User: The binder here is a 78-residue minibinder built around two helices. It covers a largely hydrophobic surface on a helix-turn-helix domain-containing protein from Alistipes, formed by several target helices and the loops beside them. These are the sequences.
Target sequence: MVKKARYYSNQEFVISIGQRIKELRKEHNHSQEYLIEKVRLSINCYETGTKVPTLMSIYKICEFYKISISEFFAPINYQH
Starting binder: MNIIKEIMREMIKAFAAVKSSETAEFLYYVFRNLVLEEYEALDDATREERRRELRNFIRQLKRIAKSKGYDIDFEDEE

Folding the sequences together gives this model.
């Protein structure tokens, strides 16, 4: 009975972005509190999915970790 | 220099590297929504001035998907 759901859900988008931020933070052995202090963004809310980061927020995180926007989104590719 | 324009170029590069229709559809929505949110925060005069940039960005994503044979549901074509 359930029809094919519309593919996009803010939930899936939000979770994927938050997971990527968590991966970067863990790779550098950073706590949430440390990253929050350095970039002054709501990292805890991004990782739990309670707040959606803006494009500029994502850019600032990429700048801090010295990766490109392209590198940020590459692991979100469903090939993995 | 318009930093959003630089970010859009990086998004195009990431999108061009996508290897499946499912991922392409997901990233199309992600990129479109992120860019739209930035443009909606602008005042009316600035937003009108930059409409061409947004339009060109969306067209480039669609063009890449078409060239790869992906069948993406582009909501803004209703």
């Amino acid at each position: 009975m359930v029809k094919k759901a519309r593919y996009y859900s803010n939930q899936e988008f939000v979770i994927s972005i938050g997971q990527r931020i968590k991966e970067l933070r863990k790779e550098h052995n950073h706590s949430q509190e440390y990253l929050i202090e350095k970039v002054r963004l709501s990292i805890n809310c991004y990782e739990t999915g309670t707040k959606v980061p803006t494009l500029m927020s994502i850019y600032k995180i990429c700048e801090f970790y010295k990766i490109s926007i392209s590198e940020f989104f590459a692991p979100i590719n469903y090939q993995h | 220099m318009n930093i959003i324009k630089e970010i859009m170029r990086e998004m195009i590069k990431a999108f061009a590297a996508v290897k499946s229709s499912e991922t392409a559809e997901f990233l199309y929505y992600v990129f479109r929504n992120l860019v739209l949110e930035e443009y909606e925060a602008l005042d009316d005069a600035t937003r009108e001035e930059r409409r061409r940039e947004l339009r060109n960005f969306i067209r480039q994503l669609k063009r890449i998907a078409k060239s790869k044979g992906y069948d993406i549901d582009f909501e803004d074509e209703e």
What does each part of the binder touch?

Advisor: Binder helix 1 lies against the target's Leu55, Met56, Tyr59, Ile69 and Ser70, mainly through Ile3, Ile4, Ile7, Glu10, Met11 and Ala14. Binder helix 2 covers Phe13, Ile58, Phe73 and again Leu55, with Phe26, Val30, Phe31 and Leu34. Polar contacts sit around this greasy middle: binder Thr23 bonds with target Asn77, and binder Glu38 bonds with the backbone of target Leu55 and Met56. None of these binders has been made or tested; structures and binding effects alike are computed. I'll call the best design so far the template, and each step is compared with it.

User: The first step combines Met11Pro in helix 1, Val18Gly in the loop between the helices and Phe26Val in helix 2. What happens?

Advisor: The triple variant is a far poorer predicted binder, so the template stays. In the template, Met11 touches target Leu55, Phe26 reaches Glu12, Phe13, Ser16, Ile76 and Tyr78, and Val18 has no steady contact. The variant gives no trustworthy pose, so its new contacts can't be read. A likely factor is that proline fits poorly inside a helix, but three edits came together and the blame can't be divided.

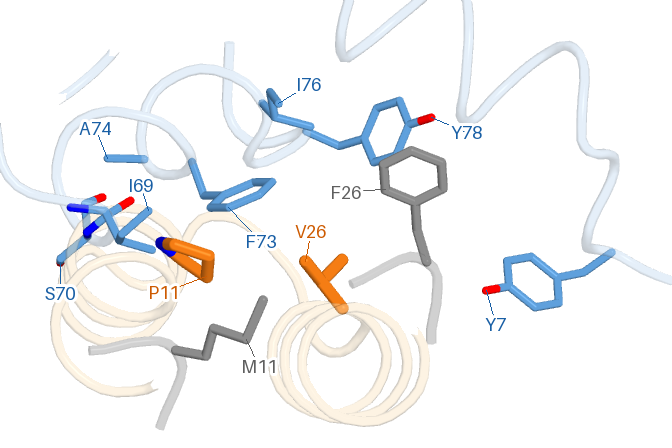
Met11Pro and Phe26Val, with the variant laid onto the earlier design's pose, near target Ile69, Phe73, Ile76 and Tyr78; the old side chains are gray, the new ones orange and the target's residues blue. In every panel, a dashed line is a polar contact in that particular model; the text follows the consensus of the predictions, so the two can differ.

User: The next step makes two edits in helix 2, Glu25Arg and Glu38Leu. How does the pair do?

Advisor: It is expected to hurt binding badly, and the template is unchanged. Glu25 lies against target Tyr7, while the Glu38 side chain hydrogen-bonds to the backbone of target Leu55 and Met56. The variant's interface isn't modelled reliably. Losing the Glu38 bonds may matter, since leucine's side chain cannot form them, but this step alone can't separate the two edits.

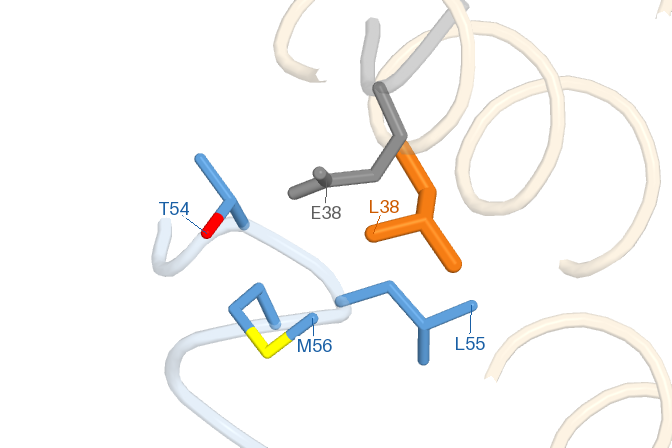
Glu38Leu beside target Thr54, Leu55 and Met56.

User: And Glu38Leu by itself?

Advisor: Predicted binding is again much weaker, and Glu38 stays in the template. With one edit, the loss belongs to this position. Leucine can offer greasy contact but no side-chain hydrogen bond, which probably leaves the target backbone at Leu55 and Met56 without its partner. The pose is too uncertain to show what leucine does instead. Whether arginine at 25 added to the previous loss remains unknown.

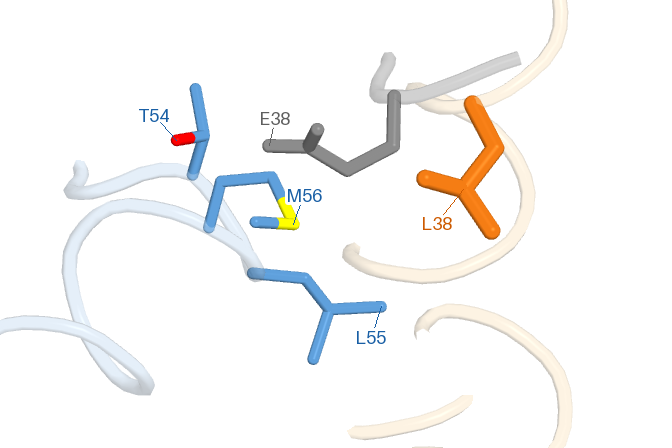
Glu38Leu on its own, beside target Thr54, Leu55 and Met56.

User: Next come Tyr29Ile in helix 2 and Glu75Val in the loop near the binder's end. Does the pair change anything?

Advisor: Very little: it is about as likely to bind as the template, by the model, and isn't carried forward. Tyr29 touches target Tyr7; isoleucine touches the neighboring Tyr8 instead. Position 75 has no steady contact before or after. Elsewhere, Glu10 gains a hydrogen bond to target Ser70, while Thr23 loses its contact with Tyr78. One greasy contact seems able to stand in for another at position 29.

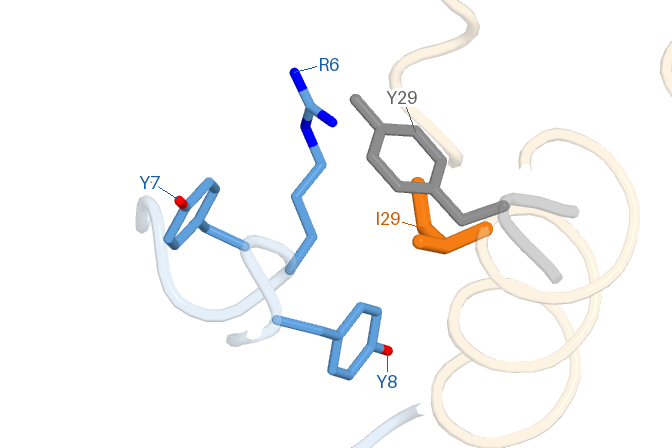
Tyr29Ile beside target Arg6, Tyr7 and Tyr8.

User: What about Ile3Leu in helix 1 together with Leu34Ala in helix 2?

Advisor: The double variant is a poorer predicted binder, and the template holds. Ile3 rests on target Met56 and Tyr59, and Leu34 on Leu55 and Ile58. The new pose can't be trusted, so the replacements' contacts are unknown. Leucine keeps much the same greasy bulk, whereas alanine gives up most of it, so a loss at 34 is a reasonable suspicion. The pair doesn't prove it.

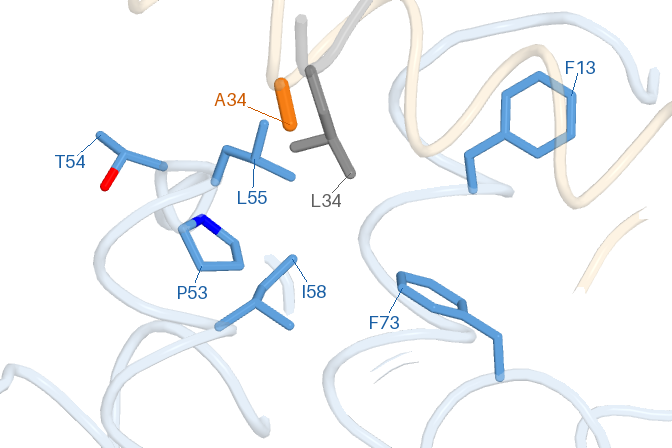
Leu34Ala near target Phe13, Leu55, Ile58 and Phe73.

User: The following step makes three edits: Ile3Val and Glu10Lys in helix 1, and Tyr29Ile in helix 2. Where does that land?

Advisor: The combination is predicted to destabilize the complex strongly, so none of it is kept. In the template, Ile3 touches target Met56 and Tyr59, Glu10 lies on Ile69, and Tyr29 lies on Tyr7. No dependable pose emerges for the variant. Glu10Lys reverses a charge, which may contribute, but the contacts can't say which edit does the damage.

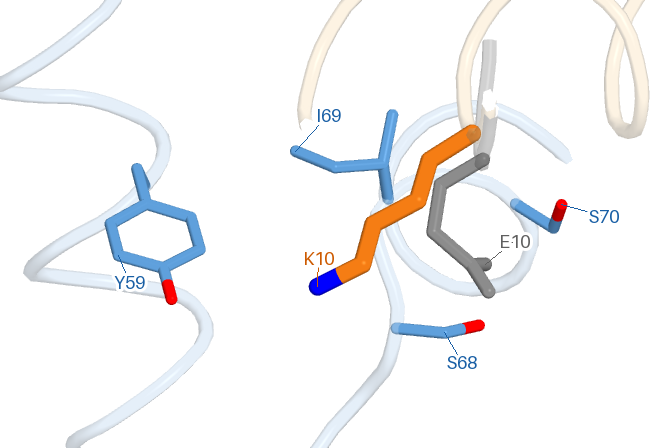
Glu10Lys beside target Tyr59, Ser68, Ile69 and Ser70.

User: Now Ala17Gln near the end of helix 1, with Phe31Trp in helix 2. Does the larger aromatic ring matter?

Advisor: This pair is a poorer predicted binder, and the template remains. Both Phe31 and its tryptophan replacement lie on target Phe73, so that contact survives. Position 17 has no steady contact either way. Glu25 gains contact with Tyr8, and Thr23 loses Tyr78. Tryptophan's extra bulk might be hard to fit, but the listed contacts don't really explain the drop.

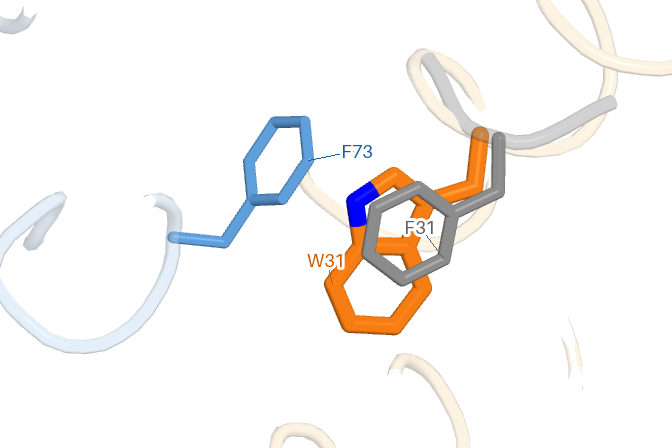
Phe31Trp beside target Phe73.

User: The next step is one edit in helix 1, Ile7Asp. What does it do?

Advisor: It is expected to hurt binding severely, so Ile7 stays. Ile7 sits among target Leu55, Tyr59 and Ile69, a mostly greasy setting. Aspartate is shorter and normally charged, and probably pays a high price for being placed there. Its own contacts can't be read from the uncertain pose, but as the only edit, it accounts for the loss.

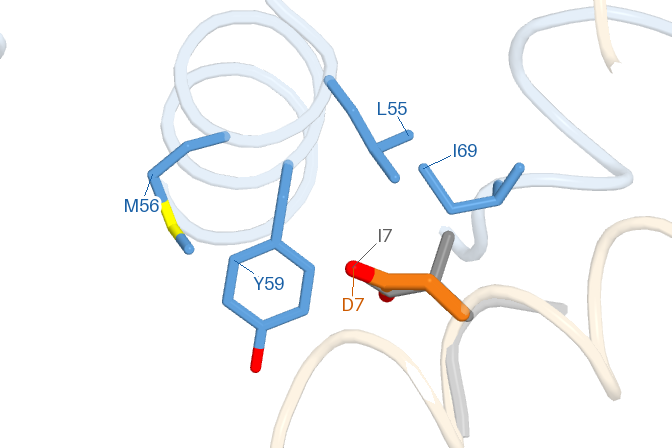
Ile7Asp beside target Leu55, Met56, Tyr59 and Ile69.

User: Then Ile4Val in helix 1 and Glu25Lys in helix 2. How do they compare with the template?

Advisor: Predicted binding is about level, and neither edit is carried forward. Ile4 touches target Met56, while the smaller valine makes only a faint contact with Leu55. Lysine at 25 keeps glutamate's contact with Tyr7. Nearby, Glu37 gains a salt bridge with target Lys4, but Thr23 loses its contact with Tyr78 and its bond to that residue's backbone. Gains and losses may roughly cancel.

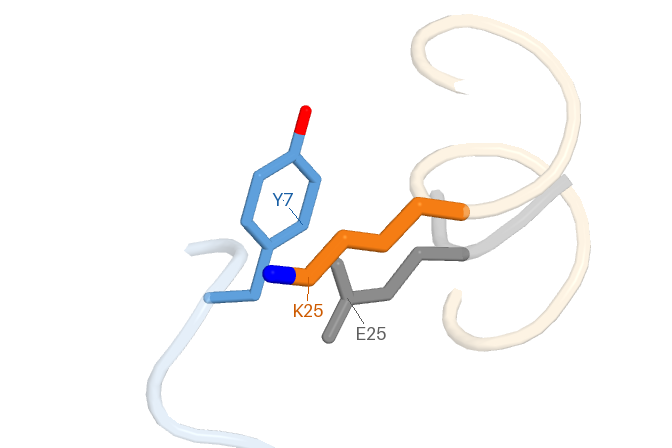
Glu25Lys beside target Tyr7.

User: Two helix 2 edits follow, Phe26Tyr and Leu34Asp. What do they do together?

Advisor: Together they make a poorer predicted binder, leaving the template as it was. The whole pose shifts. Phe26 had touched target Glu12, Phe13, Ser16, Ile76 and Tyr78; tyrosine touches Phe13, Ile17 and Phe73. Leu34 had covered Leu55 and Ile58, while aspartate meets Thr54 and Leu55 and bonds to Leu55's backbone. That new bond doesn't rescue the pair, perhaps because a charged group replaces a greasy one. The edits' separate effects remain unknown.

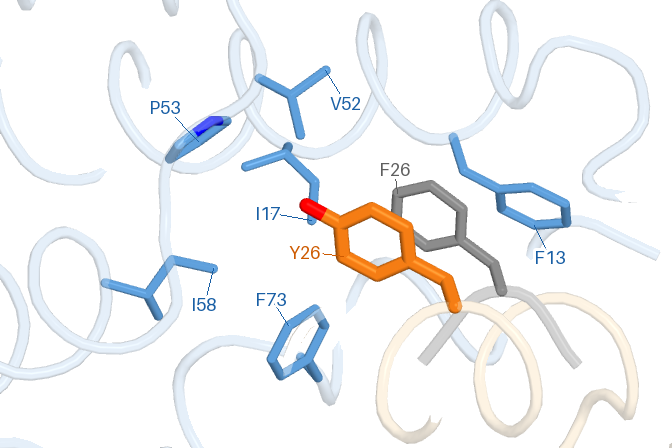
Phe26Tyr near target Phe13, Ile17, Ile58 and Phe73, with the old binder laid onto the new pose.

User: What about the trio Ile7Ala and Ala14Gln in helix 1, plus Phe31Leu in helix 2?

Advisor: The trio is far less likely to bind, by the model, and the template stands. Ile7 touches target Leu55, Tyr59 and Ile69; Ala14 touches Ser70; and Phe31 touches Phe73. The variant's pose is unreliable, so no replacement contacts can be named. Ile7Ala and Phe31Leu both reduce greasy contact area, a plausible cause, though the three effects can't be pulled apart.

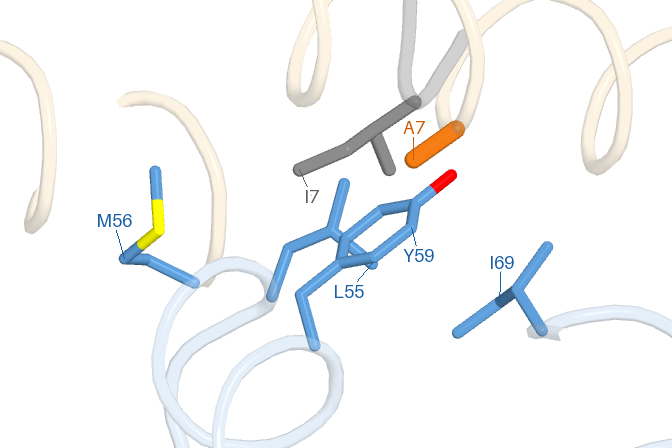
Ile7Ala beside target Leu55, Met56, Tyr59 and Ile69.

User: The next step changes Leu27Lys and Tyr29Gly, both in helix 2. Which way does it go?

Advisor: The pair is a better predicted binder, and both edits enter the template. Leu27 only grazes target Phe73 and Ile76. Lysine lies against Ile76 and hydrogen-bonds through its side chain to the backbone of Phe73 and Ile76. Glycine at 29 gives up the contact with Tyr7 and comes only lightly near Tyr8. Lysine's new polar bonds are a likely source of the gain, but the edits weren't separated. Met11 also gains contact with Phe73, while Glu38 loses its bond to Met56's backbone.

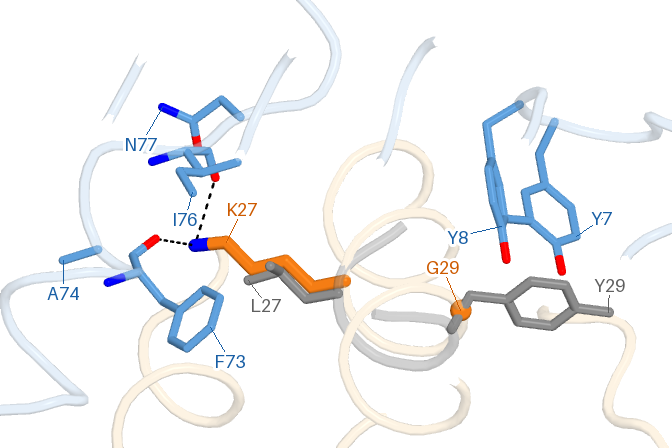
Leu27Lys and Tyr29Gly near target Tyr7, Tyr8, Phe73, Ala74 and Ile76.

User: On that template, Glu10Leu in helix 1 is joined by Phe26Leu in helix 2. What is predicted?

Advisor: Predicted binding is much weaker, and both edits are dropped. Glu10 now touches target Ile69 and bonds to Ser70's backbone, while Phe26 spans Tyr8, Glu12, Phe13, Ser16, Ile76 and Tyr78. Leucine can't make the first side-chain bond and lacks phenylalanine's aromatic ring. Either loss could matter, but the pose is too doubtful to assign shares.

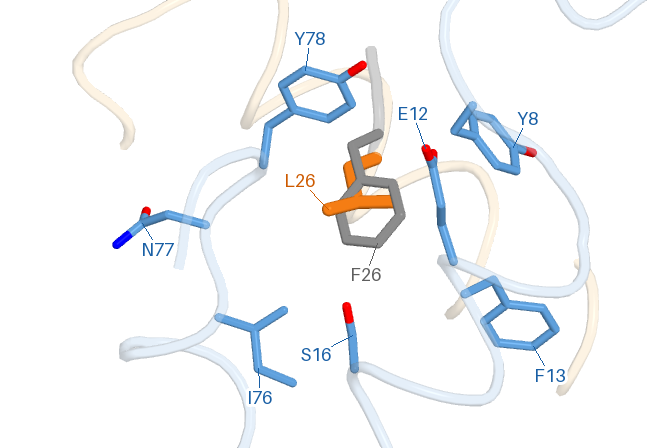
Phe26Leu, laid onto the earlier design's pose, near target Tyr8, Phe13, Ile76 and Tyr78.

User: How about Glu10Pro alone?

Advisor: It is predicted to destabilize the complex greatly, so Glu10 remains. Proline still touches target Ile69, but the bond to Ser70's backbone is gone, and Ile4 loses Met56. Proline generally disrupts the middle of a helix, which probably adds to the cost of the missing bond. This time the loss belongs to position 10 alone.

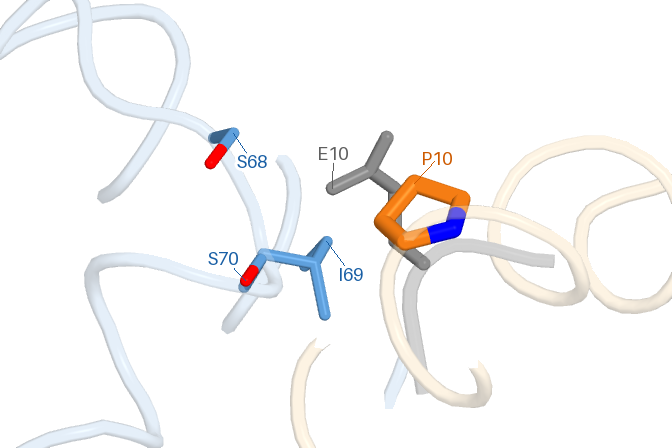
Glu10Pro beside target Ser68, Ile69 and Ser70.

User: Next is Thr23Asn, at the start of helix 2. Does it change the prediction?

Advisor: Yes, this single edit is expected to help, and it joins the template. Asparagine keeps the contact with target Asn77, although threonine's bond to Tyr78's backbone is no longer seen. Elsewhere, Lys27 adds a bond to Ala74's backbone and Val30 reaches Ile17, while Glu22 loses Tyr78 and Phe26 loses Ile76. The gain belongs to asparagine, but its own contacts don't explain it.

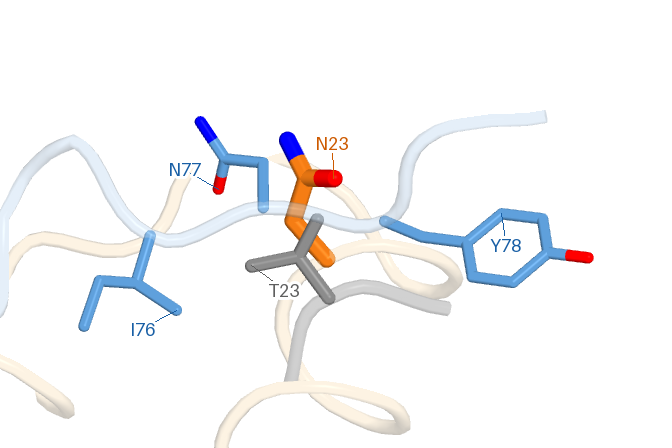
Thr23Asn beside target Ile76, Asn77 and Tyr78.

User: Now three edits: Glu10Gln in helix 1, Val30Met in helix 2 and Glu78Tyr at the very end of the chain. What is the result?

Advisor: The trio is a better predicted binder, and all three edits are carried forward. Glutamine touches target Ile69 and Ser70, though the earlier bond to Ser70's backbone is absent. Methionine keeps valine's contacts with Phe13 and Ile17 and adds Phe73 and Ile76. Position 78 has no steady contact before or after. Asn33 also gains a hydrogen bond to target Asn10. Methionine's longer greasy side chain may well help, but the trio shares the credit.

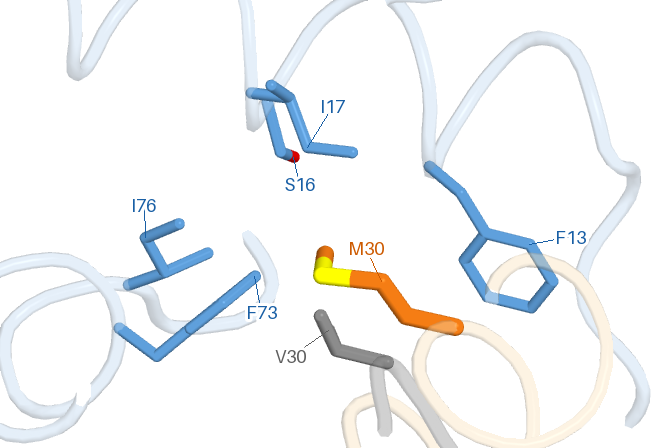
Val30Met near target Phe13, Ile17, Phe73 and Ile76.

User: Then Ala14Val in helix 1 with Phe74Ala in the loop after helix 2. Any effect?

Advisor: Hardly any: the model rates the pair about equal to the template, which stays put. Alanine and valine at 14 both touch target Ser70 and Phe73, and position 74 has no steady contact. Gln10 and Lys27 gain hydrogen bonds to Ser70 and Asn77, but Asn23 loses its bond to Asn77. The similar greasy contact at 14 fits a level result.

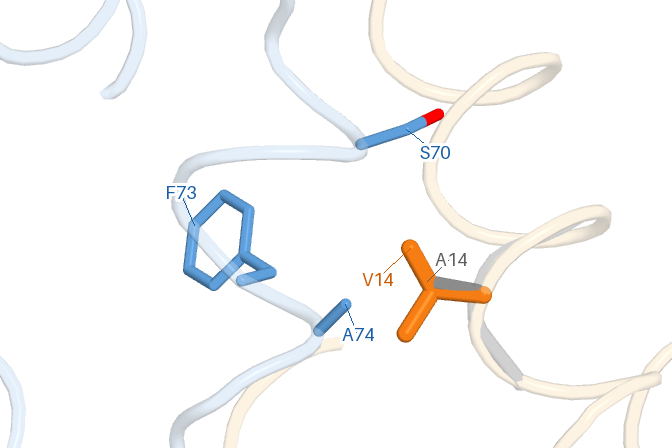
Ala14Val near target Ser70, Phe73 and Ala74, with the old binder laid onto the new pose.

User: What of Ile3Leu and Ala14Val in helix 1, combined with Glu22Arg at the start of helix 2?

Advisor: Predicted binding is again about level, and the template doesn't change. Leucine keeps the contacts with target Met56 and Tyr59, and valine keeps those with Ser70 and Phe73. Arginine at 22 still touches Tyr78 but loses contact with Arg6, as well as glutamate's salt bridge to it. The bond from residue 22's backbone to Tyr8 also goes. Two positive charges wouldn't attract, so the even result is surprising; a regained Glu38 bond to Met56's backbone may offset some of the loss.

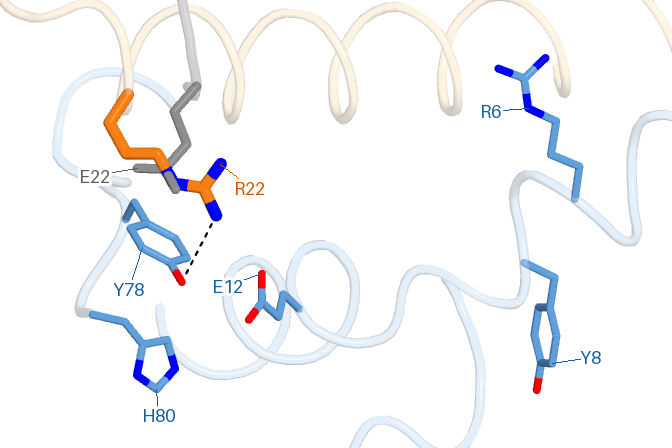
Glu22Arg near target Arg6, Tyr8, Glu12 and Tyr78.

User: And Glu37Lys in helix 2 with Tyr78Gln at the chain's end?

Advisor: This pair also comes out about even, and neither edit is adopted. Lysine at 37 gains contact with target Val52, where glutamate had no steady one. Position 78 has none with either residue. A single added contact at 37 apparently isn't enough to shift the prediction.

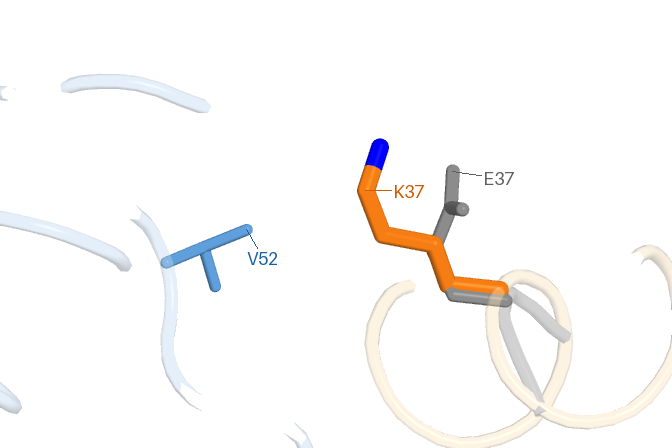
Glu37Lys beside target Val52.

User: That was the last step. Which design comes out best?

Advisor: The template that gained Glu10Gln, Val30Met and Glu78Tyr, on top of Leu27Lys, Tyr29Gly and Thr23Asn. It is a far better predicted binder than the starting design, and its modelled interface is confident.
Best design: MNIIKEIMRQMIKAFAAVKSSENAEFKYGMFRNLVLEEYEALDDATREERRRELRNFIRQLKRIAKSKGYDIDFEDEY

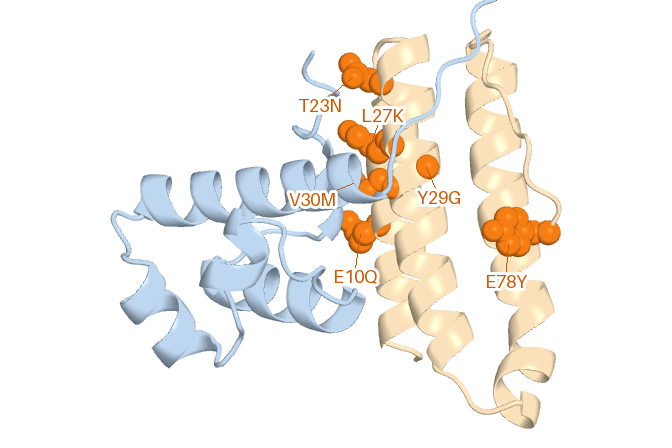
The whole final complex, with the target pale blue, the binder pale orange and the side chains that differ from the start shown as orange spheres.

User: So what does this target want from a binder?

Advisor: The predictions favor a greasy core with well-placed polar partners around it. On helix 1, position 7 needs a bulky hydrophobic side chain against target Leu55, Tyr59 and Ile69; aspartate alone is very costly there. Position 3 also suits a greasy residue, and leucine appears tolerable. Position 10 favors a side chain that suits a helix and can meet Ile69 and Ser70. Glutamine is in the best design and proline is clearly poor, while lysine and leucine failed only in combinations.

On helix 2, Phe26, Phe31 and Leu34 cover the greasy middle around Phe13, Leu55, Ile58 and Phe73. Every replacement tried at these positions came in a losing combination, so keeping them is prudent rather than proven. Methionine at 30 extends that cover, with shared credit.

Among the polar positions, Glu38 is the clearest need: its side chain bonds to the backbone at Leu55, and leucine alone is very costly. Lysine at 27 reaches the backbone of Phe73, Ala74 and Ile76, although its gain arrived alongside glycine at 29. Asparagine at 23 helps by itself, and in the best design it bonds to Asn77 and to Tyr78's backbone.

Positions 14, 22 and 37 look more forgiving of the changes tried in the later steps. The main things to avoid are a charge in the greasy center, proline within helix 1 and the loss of Glu38.